# Varying a minibinder against a Xanthomonadales transmembrane protein

The target is a transmembrane protein from Xanthomonadales, or possibly one domain of it.

Target sequence: MPAWLRALAWGAGALWTAPNTAIGLLIGSFGMLRGARVHFSRSEHALVFSRWPWGPGGAITFGNSIVHTGDSLDRRCPTYAHRAGRCVEPAVRLGDHERAHVLQYMALGPLFLPLYLLGGGISGRNRFERAADRYALTGRGWWPAQLPD

Starting binder: ADDLDFASPEERRDFRRFVRRMDNDPAARRREMMRAAGGNPFLAFFYMKFMMSVLDHDTPADLLRAYRWLKRFQ

A model of the two together, with the target as the first chain:
């Protein structure tokens, strides 16, 4: 695929999911009043708000924006489940998981959140979450219809 | 788990119960996040997504911070 066509496809996806991105930018920017920082990440195709000061921790994606409480999406730390021996899967890079969500948002636009809830609710068994983890582990399969069940 | 900086043995035990409950009881998870959100379902959704990220992708130290954050609402 030519580079200019890839750029157009990326732009179309970003426009399609722009309402979701606006939500993330509003939420992330509010955190900047309390020390959150913002940068554009080419690898996640998103504006990343780091050190977001509220909530229990972790990261959440809205379109082409990511809000997280830590300093870097490059973390490859084992989860609590891995340390407790309840999971044998390797640790994933947080940024790779969230990049899968960026791609899902760009594909589904304003339909993402309704379809996310239909895909299993807010849980780790949600098809979109499972696809994001597969993508983080393998580099492929961010689209939930490709899951084997 | 024993490498975490607990304030007391009681906190360690309560934290372990918290983790088990959050892993195994989705209804309890939703109730705790709704309570932290003050009954606002939009904020509860936001908190649920954050908690899931902590449970699945963050370190045990981050999970302890999440536990301490949640205790503020009890």
């Amino acid at each position: 695929m030519p580079a200019w066509l890839r750029a157009l496809a990326w732009g179309a996806g970003a426009l399609w999911t722009a309402p979701n991105t606006a939500i993330g930018l509003l939420i992330g920017s509010f955190g900047m009043l309390r020390g959150a920082r913002v940068h554009f990440s080419r690898s996640e195709h998103a504006l990343v708000f780091s050190r977001w000061p509220w909530g229990p921790g972790g990261a959440i994606t809205f379109g082409n924006s990511i809000v997280h409480t830590g300093d870097s999406l490059d973390r490859r730390c084992p989860t609590y489940a891995h340390r407790a021996g309840r999971c044998v899967e390797p640790a994933v890079r947080l940024g790779d998981h969230e990049r899968a969500h960026v791609l899902q948002y760009m594909a589904l636009g304003p339909l993402f959140l309704p379809l996310y809830l239909l895909g299993g609710g807010i849980s780790g068994r949600n098809r979109f979450e499972r696809a994001a983890d597969r993508y983080a582990l393998t580099g492929r399969g961010w689209w939930p219809a490709q899951l084997p069940d | 788990a024993d490498d975490l900086d607990f304030a007391s043995p009681e906190e360690r035990r309560d934290f372990r119960r918290f983790v088990r409950r959050m892993d195994n009881d989705p209804a309890a998870r939703r109730r705790e996040m709704m309570r932290a959100a003050g009954g606002n379902p939009f904020l509860a959704f936001f908190y649920m997504k954050f908690m899931m990220s902590v449970l699945d992708h963050d370190t045990p130290a981050d999970l302890l911070r999440a536990y301490r954050w949640l205790k503020r609402f009890q």

All structures and binding outcomes here are predicted by a model, and none has been measured in an experiment.

## Helix 3 and the loop that follows

The first design makes the edit Y47I in the binder's helix 3, where the tyrosine rests against target G55. It is predicted to bind worse than the start, and the model cannot place it confidently. A flat ring may cover the exposed backbone of a glycine better than a branched side chain can.

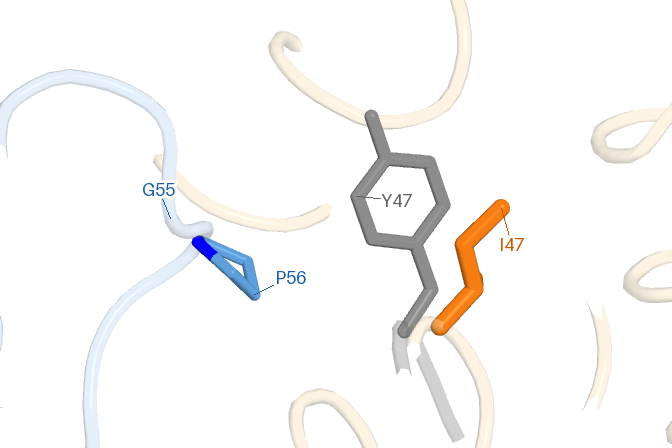
Y47I beside target G55 and P56, with the old side chain in gray, the new one in orange and target residues in blue. The close-ups each come from a single predicted structure, whose polar contacts are dashed; a bond that most other predictions lack is treated as absent in the text.

Next comes F46W+F50L+H57L+D62P. Both phenylalanines touch target W52 and I60, H57 hydrogen bonds to target H97 and D133, and D62 forms a salt bridge with target R75. The calculation disfavors this set relative to the start and finds no reliable pose. Proline may disturb helix 4, though no edit can be singled out.

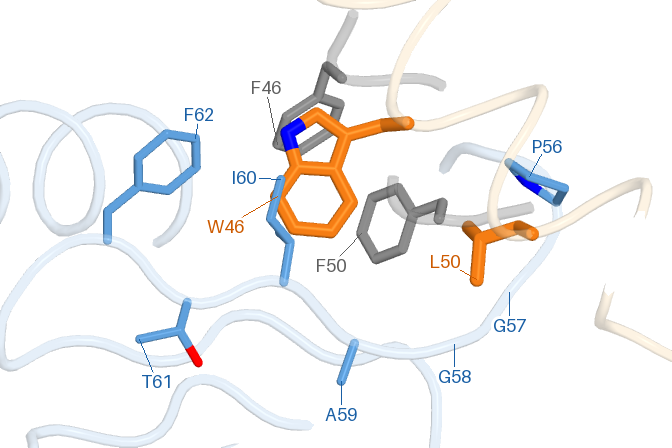
F50L and F46W, laid onto the earlier design's pose, near target P56 through F62.

F50M replaces the ring that lies against target W52, V67 and the stretch from P56 to I60. By the model, this design is more likely to bind, and it becomes the best design so far. Methionine keeps target W52, P56, G57 and I60, while binder Y47 now reaches target P56. A slimmer hydrophobic chain probably fits here more easily.

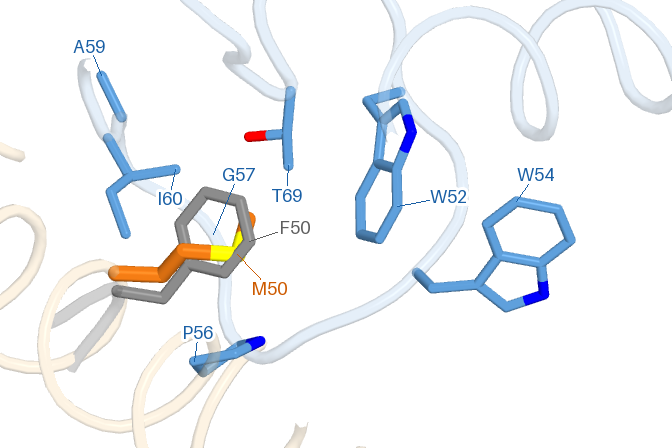
F50M among target W52, P56, G57 and I60.

On that background, D58G removes a loop aspartate that pairs with target R75 and hydrogen bonds to the backbone of target G58. The calculation favors the edit, and it is carried forward. The new glycine only grazes target P78, while binder W69 gains a hydrogen bond to the backbone of target G55. Glycine may let the loop turn with less strain.

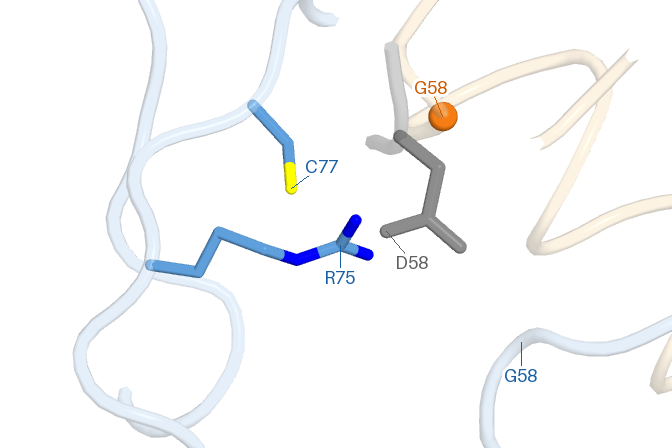
Binder edit D58G near target G58, R75 and C77.

Y47V+M48H+M52F+D56P alters helix 3, where Y47 touches target G55 and P56, both methionines touch target I122, and D56 meets target Y80. Predicted binding is far worse than for the best design so far, with no dependable pose. A proline in the helix and the loss of the tyrosine ring are both plausible causes.

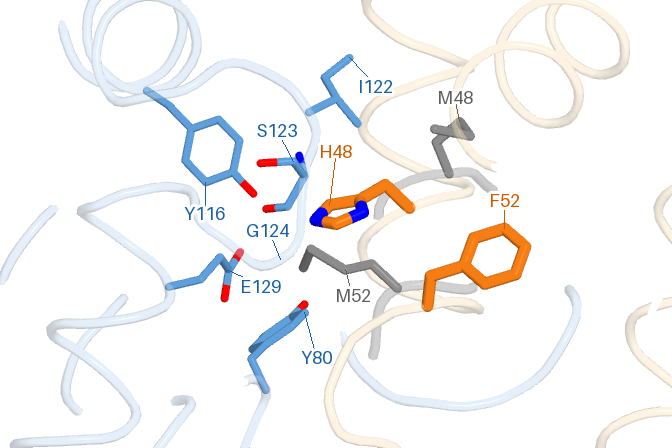
M48H and M52F near target I122, S123 and E129.

M52H changes just the methionine that lies against target I122, S123 and E129. The prediction hardly moves, so methionine stays. Histidine touches the same residues, suggesting that this partly polar patch does not demand a purely hydrophobic partner.

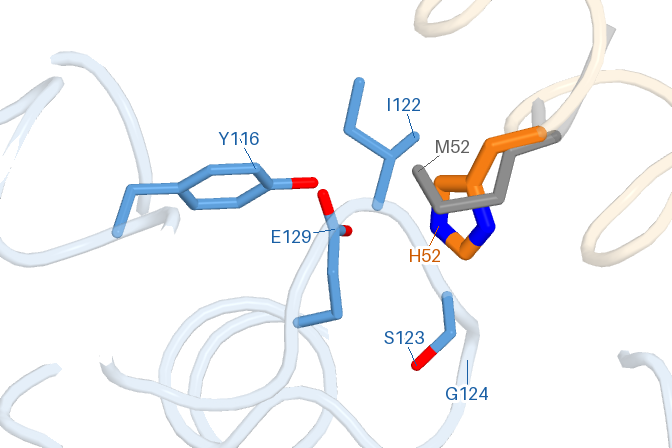
M52H beside target I122, S123 and E129.

F46I edits the side chain facing a hydrophobic cluster of target I27, I60 and F62. The result is predicted to bind better, and I46 joins M50 and G58 in the best design so far. Isoleucine keeps the same partners, although binder W69 loses its hydrogen bond. The contacts do not explain the gain, but a compact side chain may settle in more comfortably.

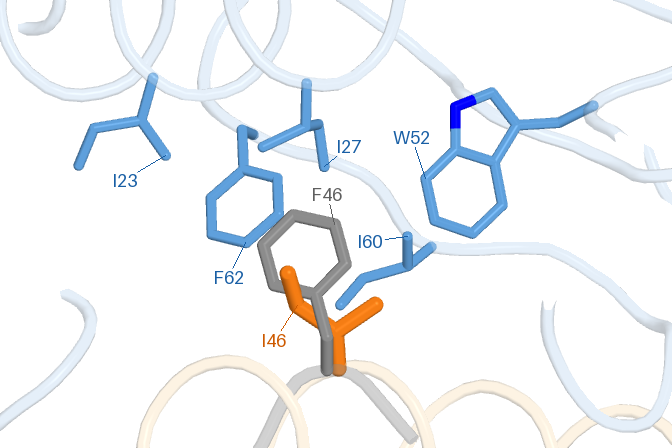
F46I facing target I27, I60 and F62.

## Helix 4 and the length of helix 3

D62W puts tryptophan in place of the helix 4 aspartate paired with target R75. The model finds this design far less likely to bind and gives it no trustworthy placement. The edit both removes a complementary charge and adds a bulky ring, and either could contribute.

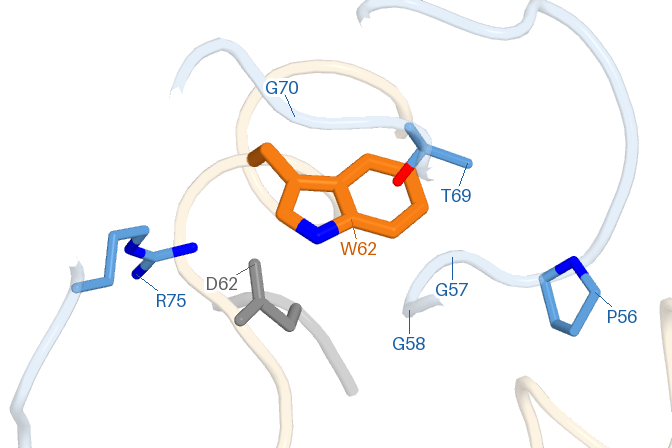
D62W, laid onto the earlier design's pose, near target P56, T69 and R75.

In R29M+F42V+M50R+D62N, the outgoing R29 hydrogen bonds to the backbone of target I122, F42 touches target I23, M50 sits by target W52 and I60, and D62 pairs with target R75. The combination is disfavored by the calculation. R50 hydrogen bonds to target T69 and the backbone of target W54 and G57, but the old hydrogen bond, the I23 contact and the salt bridge disappear. Those losses, or a charge in hydrophobic surroundings, may outweigh the new bonds.

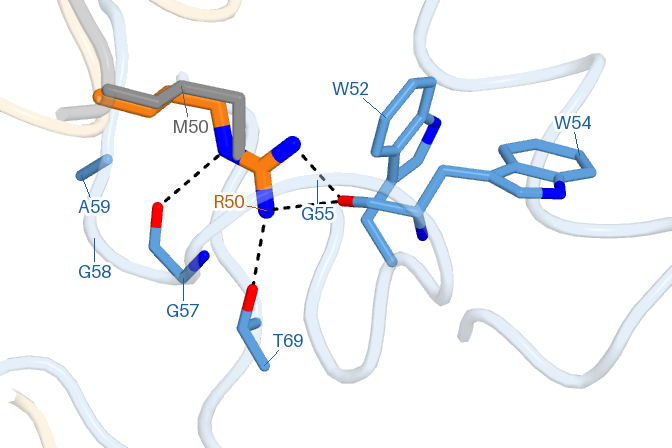
M50R among target W52, W54, G57 and T69.

A1W+L55D+T59W+W69L involves A1 and L55, which have no lasting target contact, T59, which touches target C77, and W69, which covers target G55 and P56. This design is predicted to bind far worse. W59 finds no steady partner and L69 keeps only target G55. Lost packing may be responsible, even though binder R65 gains hydrogen bonds to the target backbone from W52 to W54.

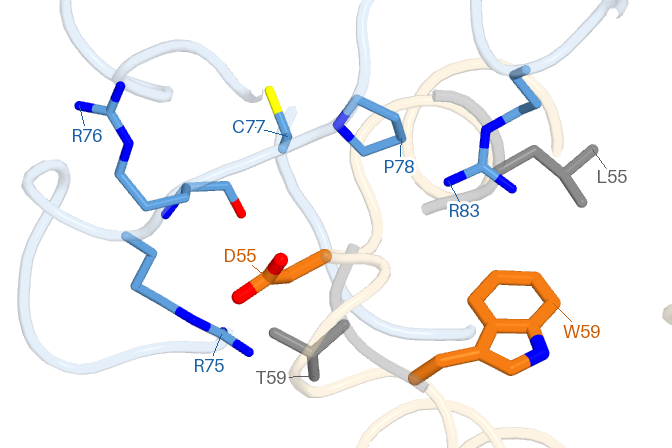
T59W and L55D near target R75, C77 and R83.

I46F+V54Q+D56N+H57Y runs along helix 3. I46 sits in the hydrophobic cluster, V54 touches target G57, D56 brushes target T79 and G124, and H57 hydrogen bonds to target H97 and D133. Binding becomes less likely, by the model. Y57 preserves those bonds, Q54 adds one to the backbone of target P56, and F46 spreads to target W52 and V67, while binder Y47 loses target W54. Undoing F46I plausibly accounts for part of the decline.

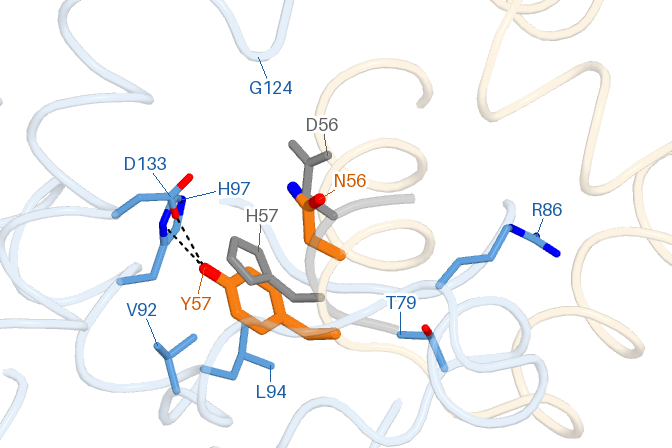
H57Y and D56N near target T79, H97 and D133.

With F42H+F45M+D62F+L63K, the affected contacts are F42 with target I23, F45 with target F62, L113 and I122, and D62 with target R75; L63 has no regular partner. The calculation strongly disfavors this design. Hydrophobic packing at binder positions 42 and 45 mostly vanishes, the new phenylalanine meets target R75 without a salt bridge, and K63 sits near the similarly charged target R83. Any of these could be costly.

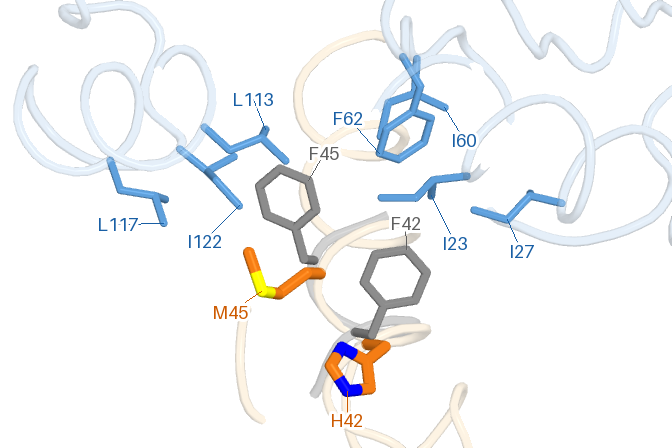
F45M and F42H near target I23, F62, L113 and I122.

R13E+K49R+S53G+V54H follows. R13 makes no steady contact, K49 forms a salt bridge with target E129, S53 hydrogen bonds to the backbone of target A59, and V54 touches target G57. By the model, the design is much less likely to bind. R49 keeps the salt bridge and H54 bonds to the target backbone from P56 to G58, but G53 loses the serine's contacts. That loss, a helix loosened by glycine, or crowding by histidine could explain the drop.

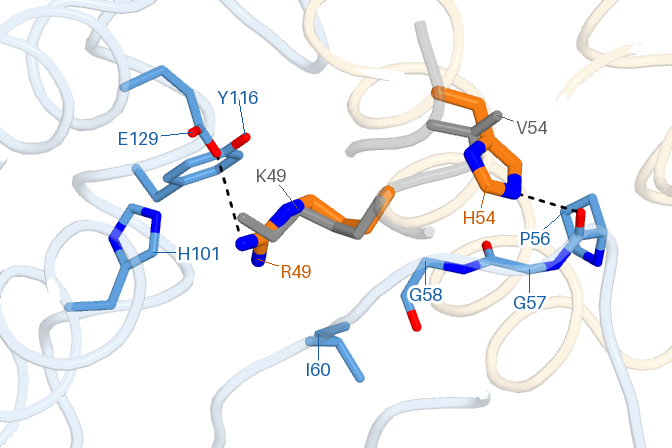
K49R and V54H near target P56, G57, Y116 and E129.

## Acidic side chains in helix 4 and at the N-terminus

The best design so far still carries F46I+F50M+D58G, and D62E lengthens its acidic partner for target R75. Predicted binding is about the same, so aspartate stays. Glutamate retains the salt bridge and also leans against the arginine, suggesting that either acid fits.

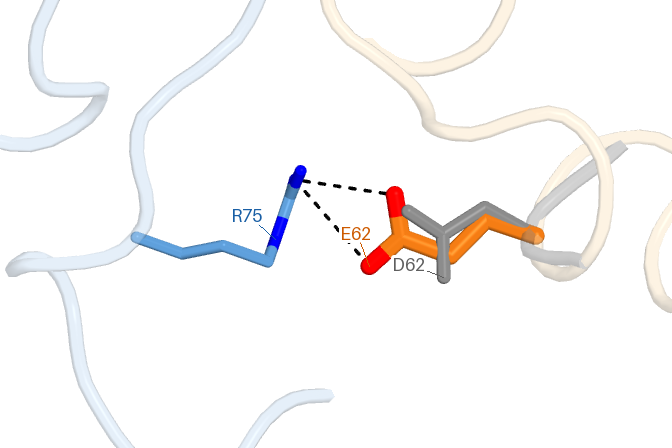
D62E beside target R75.

A1D changes the binder's first residue, which has no stable contact with the target. The calculation is indifferent, and the edit is left out. Aspartate finds no partner either, as expected for a position away from the interface.

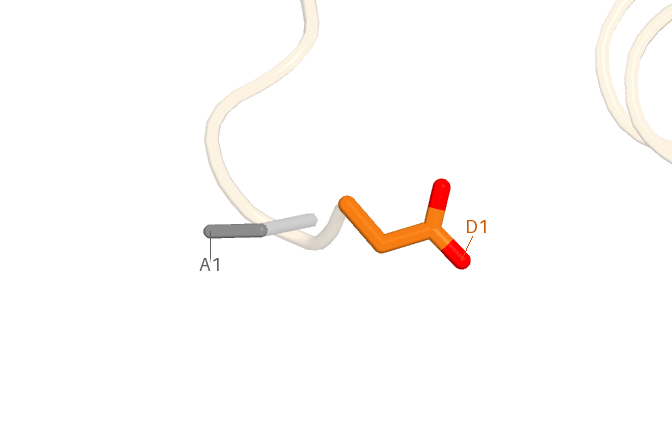
A1D, with no target residue close enough to be drawn.

## Against the target's glycine-rich loop

V54A trims the valine resting on target G57. The model rates it about as likely to bind, and valine is retained. Alanine only skims target P56, G57 and G58, while binder H57 gains target L94 and binder W69 gains target W54. The salt bridge from binder D62 to target R75 also disappears, so that pairing may be dispensable.

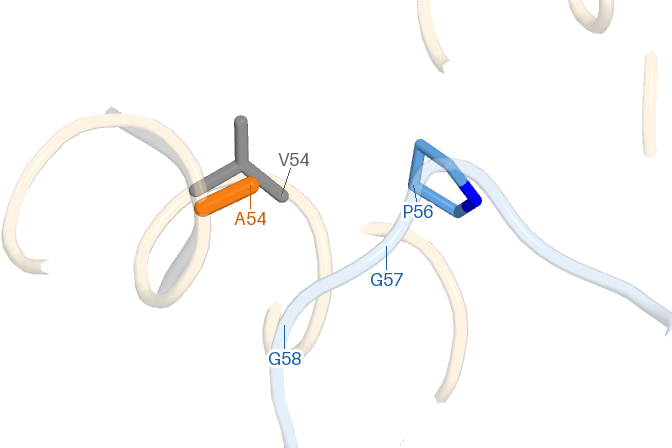
V54A beside target P56, G57 and G58.

In K49H+M50L+L55Q+A66G, the outgoing K49 touches target I60, Y116 and I122 and pairs with target E129. M50 meets target W52, P56, G57 and I60, L55 lacks a steady partner, and A66 touches target P56. The calculation favors this set, making it the best design so far.

L50 adds target G58 and A59 to the methionine's contacts, and Q55 makes a backbone hydrogen bond with target R83. H49 keeps only target I60, and G66 just brushes target P56. Binder Y47, W69 and L70 gain target W52, W54 and P56, respectively. Closer packing around this loop may outweigh the lost salt bridge, though no single edit can take the credit.

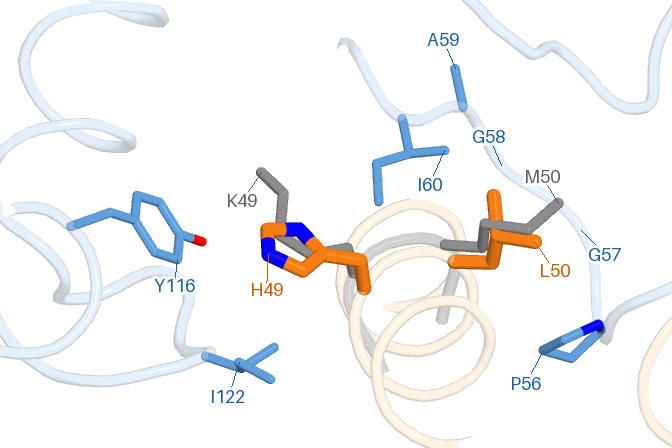
M50L and K49H near target P56 through I60, Y116 and I122.

On this background, V54Q again replaces the valine against target G57. The design is predicted to bind worse, and the edit is dropped. Glutamine keeps that contact and hydrogen bonds to the backbone of target P56 and G58. Immobilizing a long polar chain and stripping away its water may cost more than those bonds return.

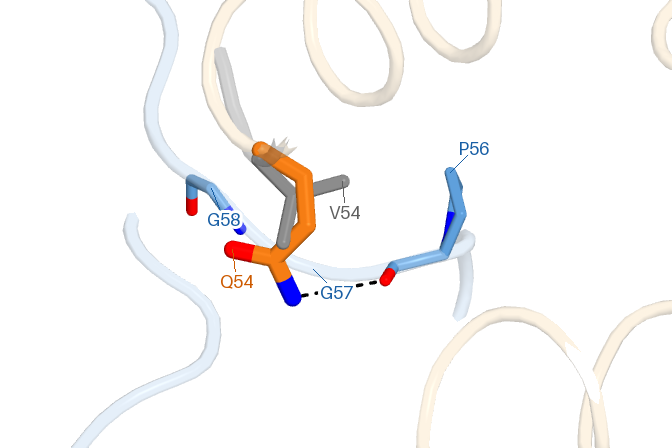
V54Q beside target P56, G57 and G58.

## The interface as a whole

The best design overall carries F46I+K49H+F50L+L55Q+D58G+A66G relative to the start. It is predicted to bind far better, with a confidently modelled interface.

Final binder: ADDLDFASPEERRDFRRFVRRMDNDPAARRREMMRAAGGNPFLAFIYMHLMMSVQDHGTPADLLRGYRWLKRFQ

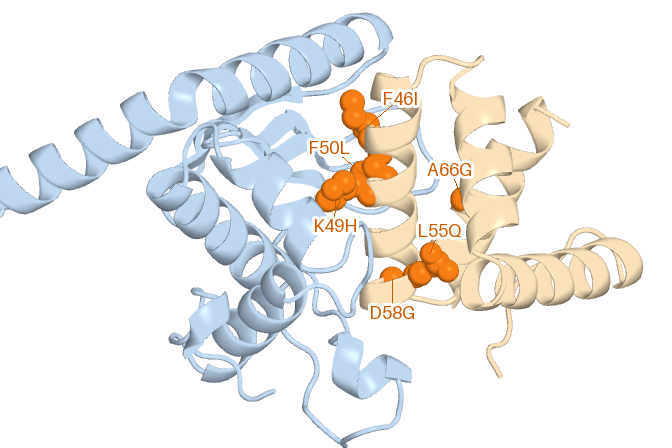
The final complex, with the target in pale blue, the binder in pale orange and side chains that differ from the start as orange spheres.

The predictions favor a binder whose helix 3 carries most of the interface through hydrophobic packing. Binder F42 and I46 cover the patch formed by target I23, I27 and F62, while binder F45, M48 and M52 gather around target I122. Positions 46 and 50 do best with medium-sized nonpolar side chains: isoleucine at 46, and methionine or, alongside other edits, leucine at 50.

Around the target's glycine-rich loop, the favored designs keep aromatic rings at binder positions 47 and 69, a serine at 53 bonded to the backbone of target A59, and a small valine or alanine at 54. The calculation also prefers glycine to aspartate at binder position 58, and accepts either acid at 62, opposite target R75.

The clearest edits to avoid are isoleucine at 47, glutamine at 54 and tryptophan at 62. Helix prolines and arginine at 50 are suspect too, though they appear only in combinations. Extra hydrogen bonds repeatedly show up in disfavored designs, so in these predictions a comfortable fit seems to matter more than added polar contacts.